# Fitting a nanobody to the arginine-rich face of a FeoA-like protein

An arginine projecting from a β-strand, with more arginines and a few small nonpolar side chains for company, gave this site its character. The target was a ferrous iron transporter FeoA-like domain-containing protein from Acidobacteriota, and the binder was a nanobody.

Target sequence: MADSSTPVRLSQLRAGARARVHAADLAPEDTALLRAIGLTDRCVVRVCKAGEPCIVQVRATRIGLSGLVAGGIFVIPESLG

Starting nanobody: QVKLEESGGGLVQAGGSLRLSCAASGSLFSFSTVGWFRQAPGKEREFVADILISDGSTYYADSVKGRFTIYRDNYKNTVYLQMNSLKPEDTAVYYCNADDLDEDEDYWGQGTQVTVSS

Predicted complex (target, then binder):
């Protein structure tokens, strides 16, 4: 279906997956919040828990994202793809 | 560079226990996350458990929650996976993974076989 260079929604990844943030399609206030906590373009994230909420690790912090927010973040999977 | 080595696998009866170990040639605790994945024949590799090095918090796949415990021993440079109440569906090769999100690097061990007989 998608090849390894095709972005997917963060909400589609399984627990343990590692991915690089590609783009966000979110309301400006959500985008600003994510940038403030370090979830920016080309940032590497690890999914700790899939589903609702989606728990991701960004650097040394784990943060919870609603399914709607996680669905608006596009990533390129790097491991466990 | 960094080499990871798993040990502790083997054959065990359903309901039994095993403890897996992951050791490294370098400091295991310089990584962001150390954890375990497993792969059963004909299936994709799946997440089992991990530990966040910065604060020690742990996360588990739903299928193992309450039965498996991940923990570390800083003195031995080792991360352990205690597996209790083992089921035949836990049969798989278990891989240690060490992930350095800051350096955008990850490492995998060679795997250790766990076989749970009914």
């Amino acid at each position: 279906m998608a090849d390894s260079s095709t972005p997917v929604r963060l909400s589609q990844l399984r627990a343990g997956a590692r991915a690089r943030v590609h783009a966000a399609d979110l309301a400006p206030e959500d985008t600003a919040l994510l940038r403030a906590i370090g979830l920016t373009d080309r940032c590497v994230v690890r999914v700790c828990k899939a589903g609702e909420p989606c728990i991701v690790q960004v650097r040394a912090t784990r943060i919870g994202l609603s399914g709607l927010v996680a669905g608006g973040i596009f990533v390129i999977p790097e491991s466990l793809g | 560079q960094v080499k990871l080595e798993e040990s502790g696998g083997g054959l065990v009866q359903a309901g039994g226990s095993l403890r897996l170990s992951c050791a490294a040639s370098g400091s295991l605790f310089s990584f962001s996350t150390v954890g375990w994945f497993r792969q059963a024949p004909g299936k994709e590799r799946e997440f089992v458990a991990d530990i966040l090095i910065s604060d020690g918090s742990t996360y588990y796949a739903d299928s193992v929650k309450g039965r498996f415990t991940i923990y570390r021993d800083n003195y031995k440079n080792t991360v352990y996976l205690q597996m209790n109440s083992l089921k035949p569906e836990d049969t798989a090769v278990y891989y240690c993974n060490a992930d350095d999100l800051d350096e955008d690097e990850d490492y995998w061990g060679q795997g250790t076989q766990v076989t749970v007989s009914s």

All structures and binding effects described here were computed, not measured. Numbering runs sequentially along each chain and follows no antibody scheme.

That arginine was the target's R46, initially held by the binder's N97 and D99 in CDR3. The binder's acidic residues also paired with target R14, R18, R20 and R62, while its framework covered target A15, G16 and L80. Each step edited the current lead, meaning the best nanobody so far, beginning with this one.

## Step 1: Positions 101 and 106

Changing L to W at position 101 and D to Q at position 106 greatly reduced predicted binding. In CDR3, L101 had rested against target V44 and Q57, while D106 only grazed target R18. The variant could not be placed reliably. Tryptophan may have been too bulky, though neither edit was tested alone.

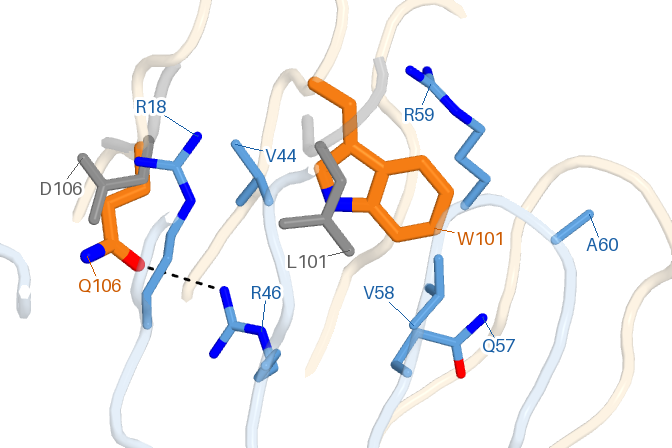
L to W at position 101 and D to Q at position 106 near target R18, V44 and Q57, with old side chains gray, new ones orange and target residues blue. The close-ups each come from a single predicted structure, whose polar contacts are dashed; the text goes by what most predictions agree on, which may be fewer bonds.

## Step 2: Positions 59 and 106

With Y to H at position 59 and D to F at position 106, the nanobody was predicted to bind far worse. Y59 in CDR2 had lain across target C48, K49 and I55, a patch that the smaller, more polar histidine might cover poorly. No dependable complex emerged to check this.

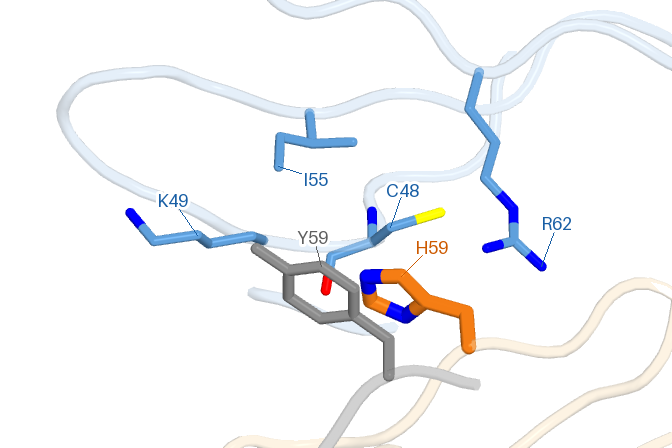
Y to H at position 59, beside target C48, K49, I55 and R62.

## Step 3: Positions 97 and 99

Editing N to Q at position 97 and D to W at position 99 was predicted to be very harmful. N97 had hydrogen-bonded to target R46, and D99 had formed salt bridges with target R18 and R46. The new arrangement was uncertain, but losing an acid shared by two arginines was a likely cost.

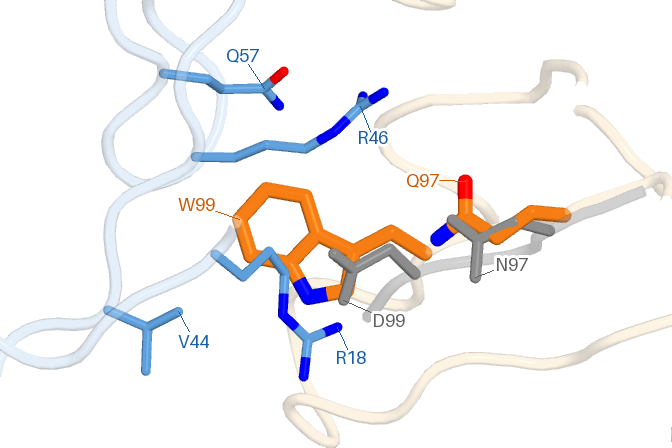
N to Q at position 97 and D to W at position 99, with target R18 and R46.

## Step 4: Positions 31 and 32

The CDR1 edits F to L at position 31 and S to T at position 32 sharply reduced predicted binding. F31 had made no lasting target contact, and S32 merely brushed target Q57. These sparse contacts did not explain the result, and the variant had no convincing placement.

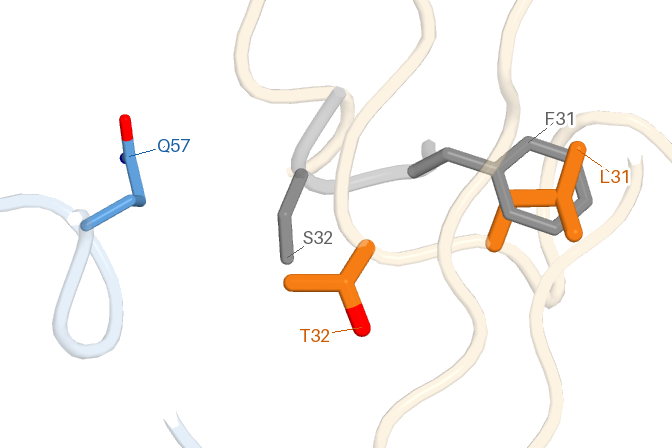
F to L at position 31 and S to T at position 32, near target Q57.

## Step 5: Positions 33, 52, 57 and 101

This step combined T to G at position 33, L to G at position 52, S to G at position 57 and L to F at position 101, and predicted binding was greatly reduced. The binder's T33, L52 and L101 had all contacted target Q57, while L52 and, marginally, S57 touched target R62. The glycines may have removed surface and loosened the loops, but the bound geometry was unresolved.

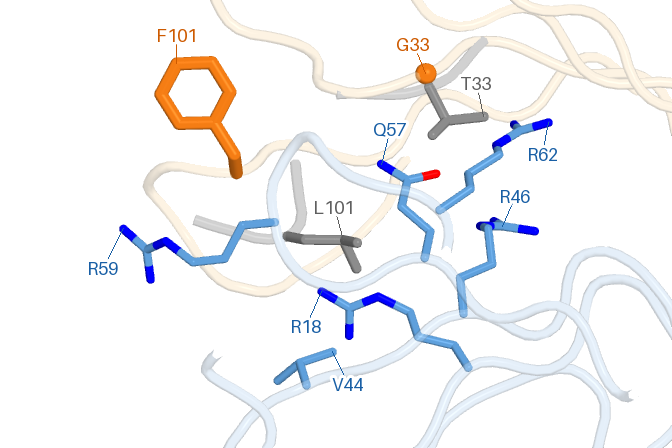
L to F at position 101 and T to G at position 33, laid onto the earlier design's pose near target V44, Q57 and R62.

## Step 6: Positions 51, 52, 97 and 102

Together, I to F at position 51, L to A at position 52, N to D at position 97 and D to S at position 102 improved predicted binding, and all four were carried forward. D97 turned a hydrogen bond with target R46 into a salt bridge, a plausible gain on so basic a surface. A52 kept target R62 but gave up Q57, F51 stayed peripheral, and S102 made a backbone hydrogen bond to target R18.

Elsewhere, the binder's S32 gained a hydrogen bond to the backbone of target R59, and Y59 reached target R62. T33 traded its hydrogen bond with target Q57 for packing, and D104 lost its salt bridges to target R18 and R20. No single edit could take the credit.

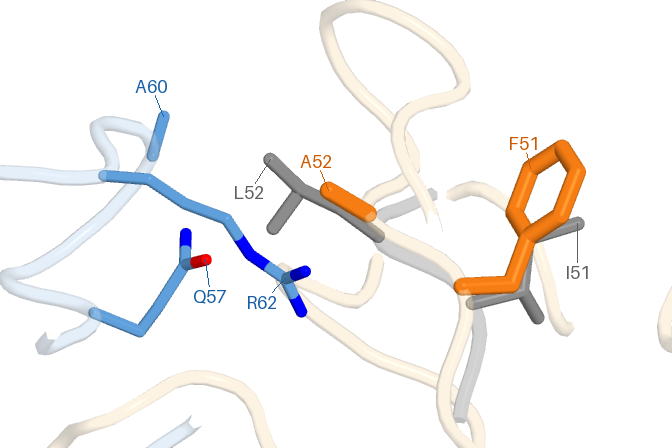
L to A at position 52 and I to F at position 51, with target Q57, A60 and R62.

## Step 7: Positions 100 and 105

The variant with D to S at position 100 and E to M at position 105 was predicted to bind far worse than the current lead. D100 had no stable target partner, and E105 scarcely reached target R18. Removing two acids might have weakened long-range attraction or reshaped CDR3, but there was no reliable model to say.

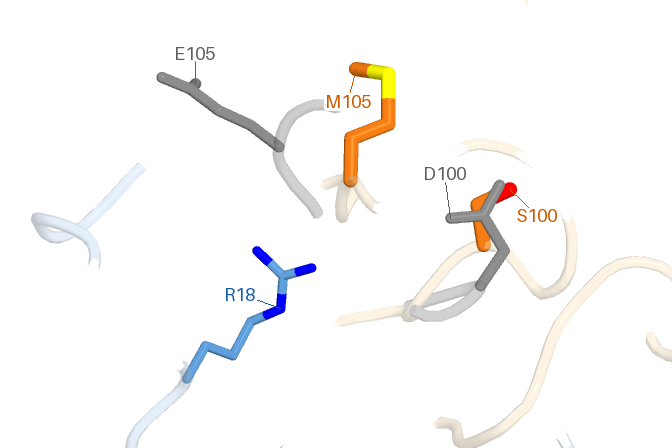
D to S at position 100 and E to M at position 105, near target R18.

## Step 8: Positions 32 and 105

Pairing S to E at position 32 with E to M at position 105 was predicted to be strongly harmful. S32 had hydrogen-bonded to the backbone of target R59, whereas E105 lay at the interface's edge. With the variant's placement uncertain, the contacts could not assign the blame.

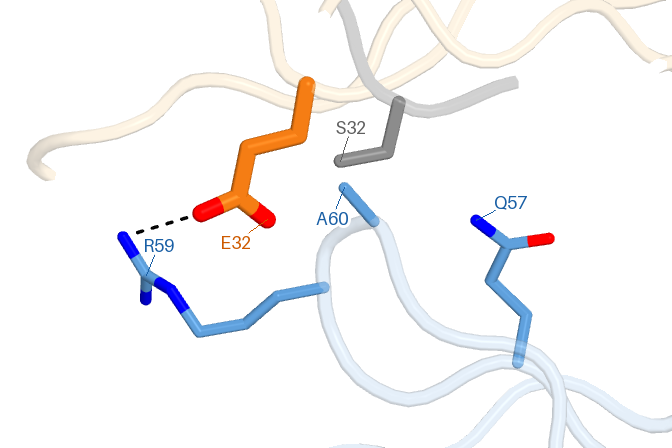
S to E at position 32, beside target Q57, R59 and A60.

## Step 9: Positions 32 and 100

After S to E at position 32 and D to S at position 100, predicted binding was again much reduced. Of the two original residues, only S32 had a steady target contact, and no trustworthy complex emerged. Every pairing of these edits and the methionine had now fared badly, so one edit alone could not explain all the losses.

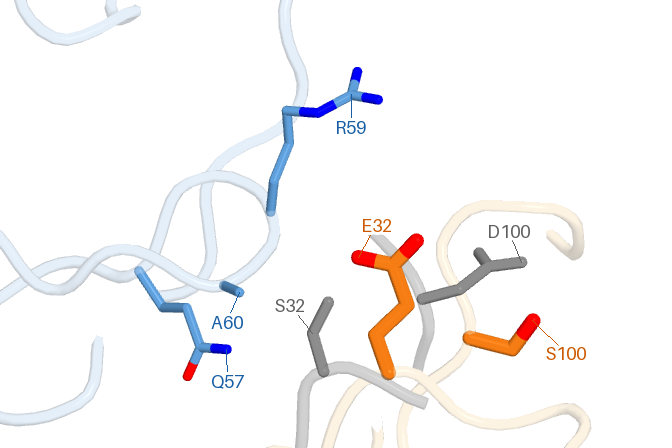
S to E at position 32 and D to S at position 100, with target Q57, R59 and A60.

## Step 10: Positions 32 and 106

Combining S to E at position 32 with D to A at position 106 was predicted to be helpful, and both entered the current lead. E32 made a backbone hydrogen bond to target Q57 and lay along target R59 and A60. D106 had by now formed a salt bridge with target R46, which alanine gave up, but the binder's D50 paired with that arginine instead. T33 and L101 also closed around it, giving up packing on target Q57 and on target V44 and V45, respectively.

Glutamate could therefore fit at position 32. Either its earlier partners had caused the harm, or it needed the alanine at position 106.

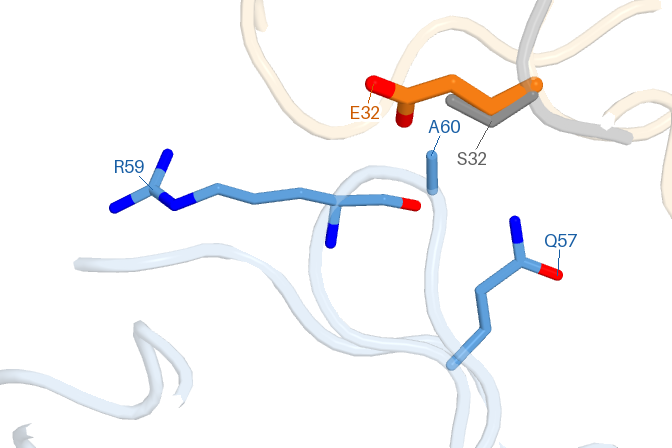
S to E at position 32, shown with target Q57, R59 and A60.

## Step 11: Positions 97 and 101

Changing D to T at position 97 and L to V at position 101 reduced predicted binding severely. Both original residues had held target R46, D97 by charge and L101 by packing that extended to target Q57. The variant had no credible pose, but neutral threonine and shorter valine could each have loosened that hold.

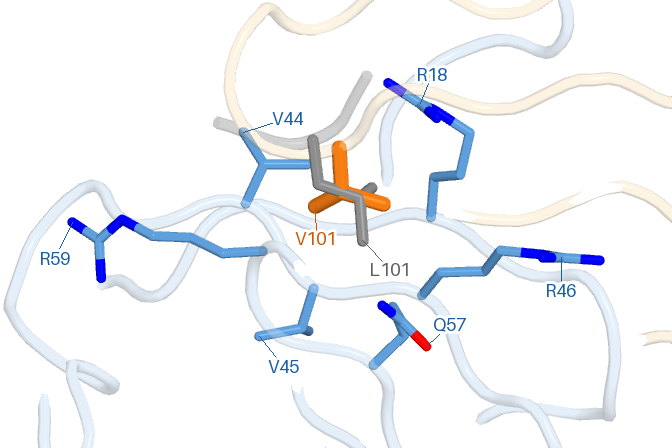
L to V at position 101, near target V44, R46 and Q57.

## Step 12: Positions 50 and 102

With D to G at position 50 and S to T at position 102, the design was predicted to bind much worse. D50 had bridged target R46 and R62, while S102 by then only skimmed target R59. Losing the carboxylate seemed the likelier cause, although the new contacts could not be established.

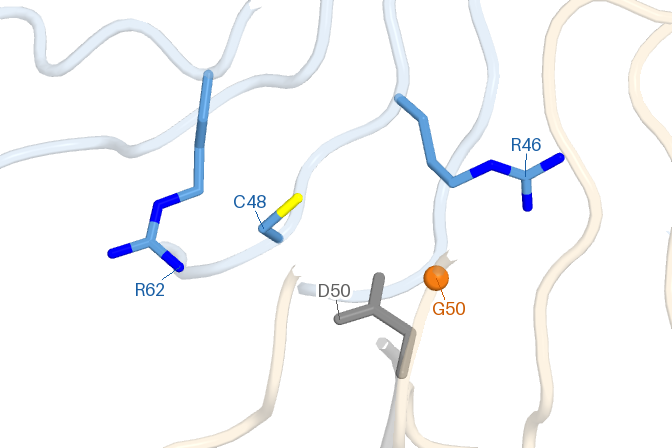
D to G at position 50, with target R46, C48 and R62.

## Step 13: Positions 32 and 101

The edits E to K at position 32 and L to V at position 101 were predicted to be highly harmful. E32 had lain against target R59, where lysine might be repelled, and valine may have lacked leucine's reach toward target R46 and Q57. No reliable structure distinguished these explanations.

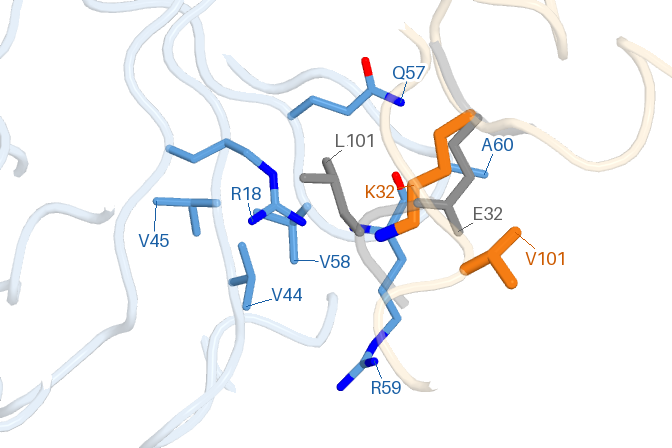
E to K at position 32 and L to V at position 101, overlaid on the earlier design's pose near target Q57, R59 and A60.

## Step 14: Positions 59 and 101

Following Y to T at position 59 and L to W at position 101, predicted binding was greatly reduced. Y59 had covered target C48, K49, I55 and R62, and L101 had fitted against target R46 and Q57. The variant's orientation was uncertain, but one side chain was plausibly too small and the other too large.

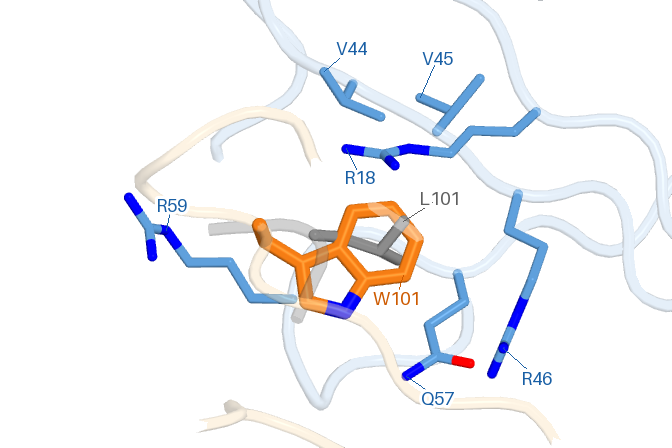
L to W at position 101, beside target R18, V44, R46 and Q57.

## Step 15: Positions 56 and 58

The nanobody with G to D at position 56 and T to M at position 58 was predicted to bind better, and it became the current lead. The contacts did not explain why. Before and after, position 56 had no steady partner and position 58 only grazed target R62, while the binder's W108 lost its contact with target L80. Extra negative charge or a changed CDR2 shape may have contributed.

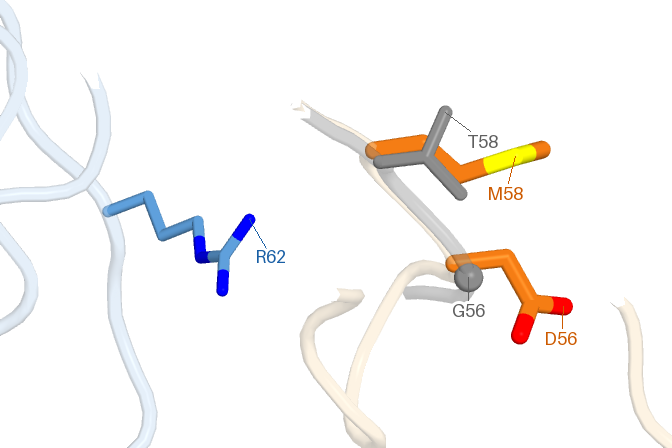
G to D at position 56 and T to M at position 58, near target R62.

## Step 16: Positions 97 and 104

Editing D to S at position 97 and D to S at position 104 reduced predicted binding. S97 lost hold of target R46. D104 had regained its salt bridges to target R18 and R20 and touched target V44, whereas S104 offered only a backbone hydrogen bond to R18. The lost charge pairs apparently outweighed both relief from the nearby acidic target E78 and new packing by the binder's F37 and L101.

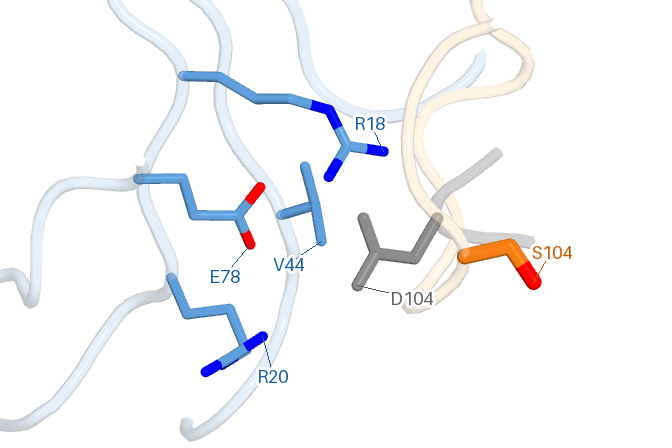
D to S at position 104, with target R18, R20, V44 and E78.

## Step 17: Positions 33, 57, 59 and 106

The combination of T to H at position 33, S to Q at position 57, Y to N at position 59 and A to R at position 106 was predicted to bind far worse. H33 hydrogen-bonded to target Q57, but target R62 lost its bonds to binder positions 33, 50 and 57, pairing with D55 instead. N59 abandoned most of tyrosine's patch. R106 formed a salt bridge with target E78 but brought positive charge close to target R18 and R46. Lost packing and repulsion may both have mattered.

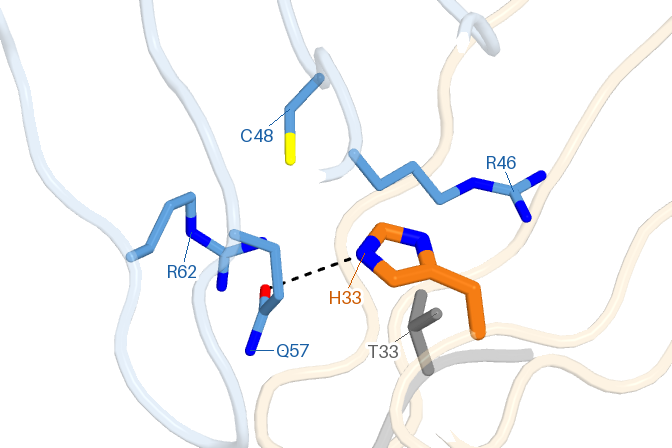
T to H at position 33, beside target R46, C48, Q57 and R62.

## Step 18: Positions 100 and 106

Changing D to N at position 100 and A to Q at position 106 improved predicted binding, and both were kept. N100, like the aspartate before it, just brushed target R18. Q106 packed against that arginine, which alanine had hardly reached, suggesting a benefit from a longer, neutral side chain, though the edits were not separated. Its acceptance here also pointed toward tryptophan as the problem in step 1.

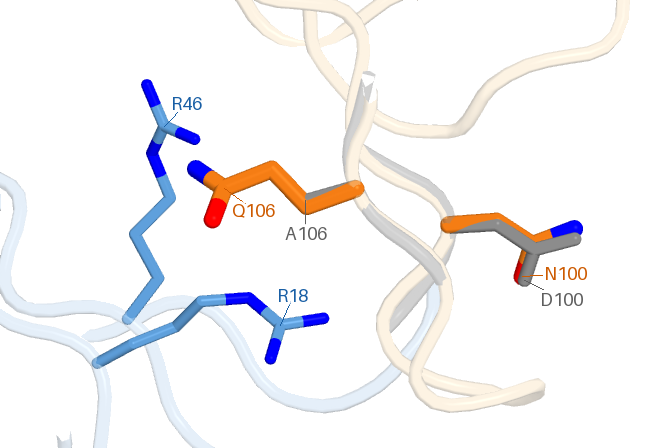
A to Q at position 106 and D to N at position 100, with target R18 and R46.

## What this target wants from a binder

The design from step 18 was the best overall and was predicted to bind far better than the start, with a confidently modelled interface. It carried the edits from steps 6, 10, 15 and 18.

Final nanobody: QVKLEESGGGLVQAGGSLRLSCAASGSLFSFETVGWFRQAPGKEREFVADFAISDDSMYYADSVKGRFTIYRDNYKNTVYLQMNSLKPEDTAVYYCDADNLSEDEQYWGQGTQVTVSS

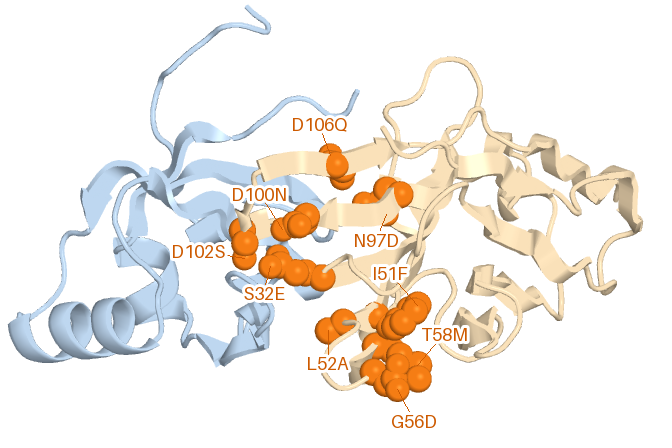
The whole final complex, with the target pale blue, the binder pale orange and side chains that differ from the start as orange spheres.

The predictions favored carboxylates placed directly against the target's arginines. The binder's D50, D97 and D99 surrounded target R46, with D50 also reaching target R62, D99 reaching target R18, and D104 pairing with target R18 and R20. Every variant that removed one of these acids was predicted to bind worse, whereas the more peripheral positions 100, 102 and 106 accepted asparagine, serine and glutamine.

Around those charges, the predictions favored tyrosine at position 59 over the target's C48, K49 and I55, and leucine at position 101 against target R46 and Q57. The binder's E32, T33, S54 and S57 supplied hydrogen bonds, while framework F37, F47, R45 and W108 covered target A15, G16 and L80.

The predictions argued against shrinking Y59, putting valine or an aromatic ring at position 101, replacing contact residues with glycine, or adding positive charge at positions 32 and 106. Because edits always came in groups, these preferences rested on patterns across variants and were firmest where they recurred.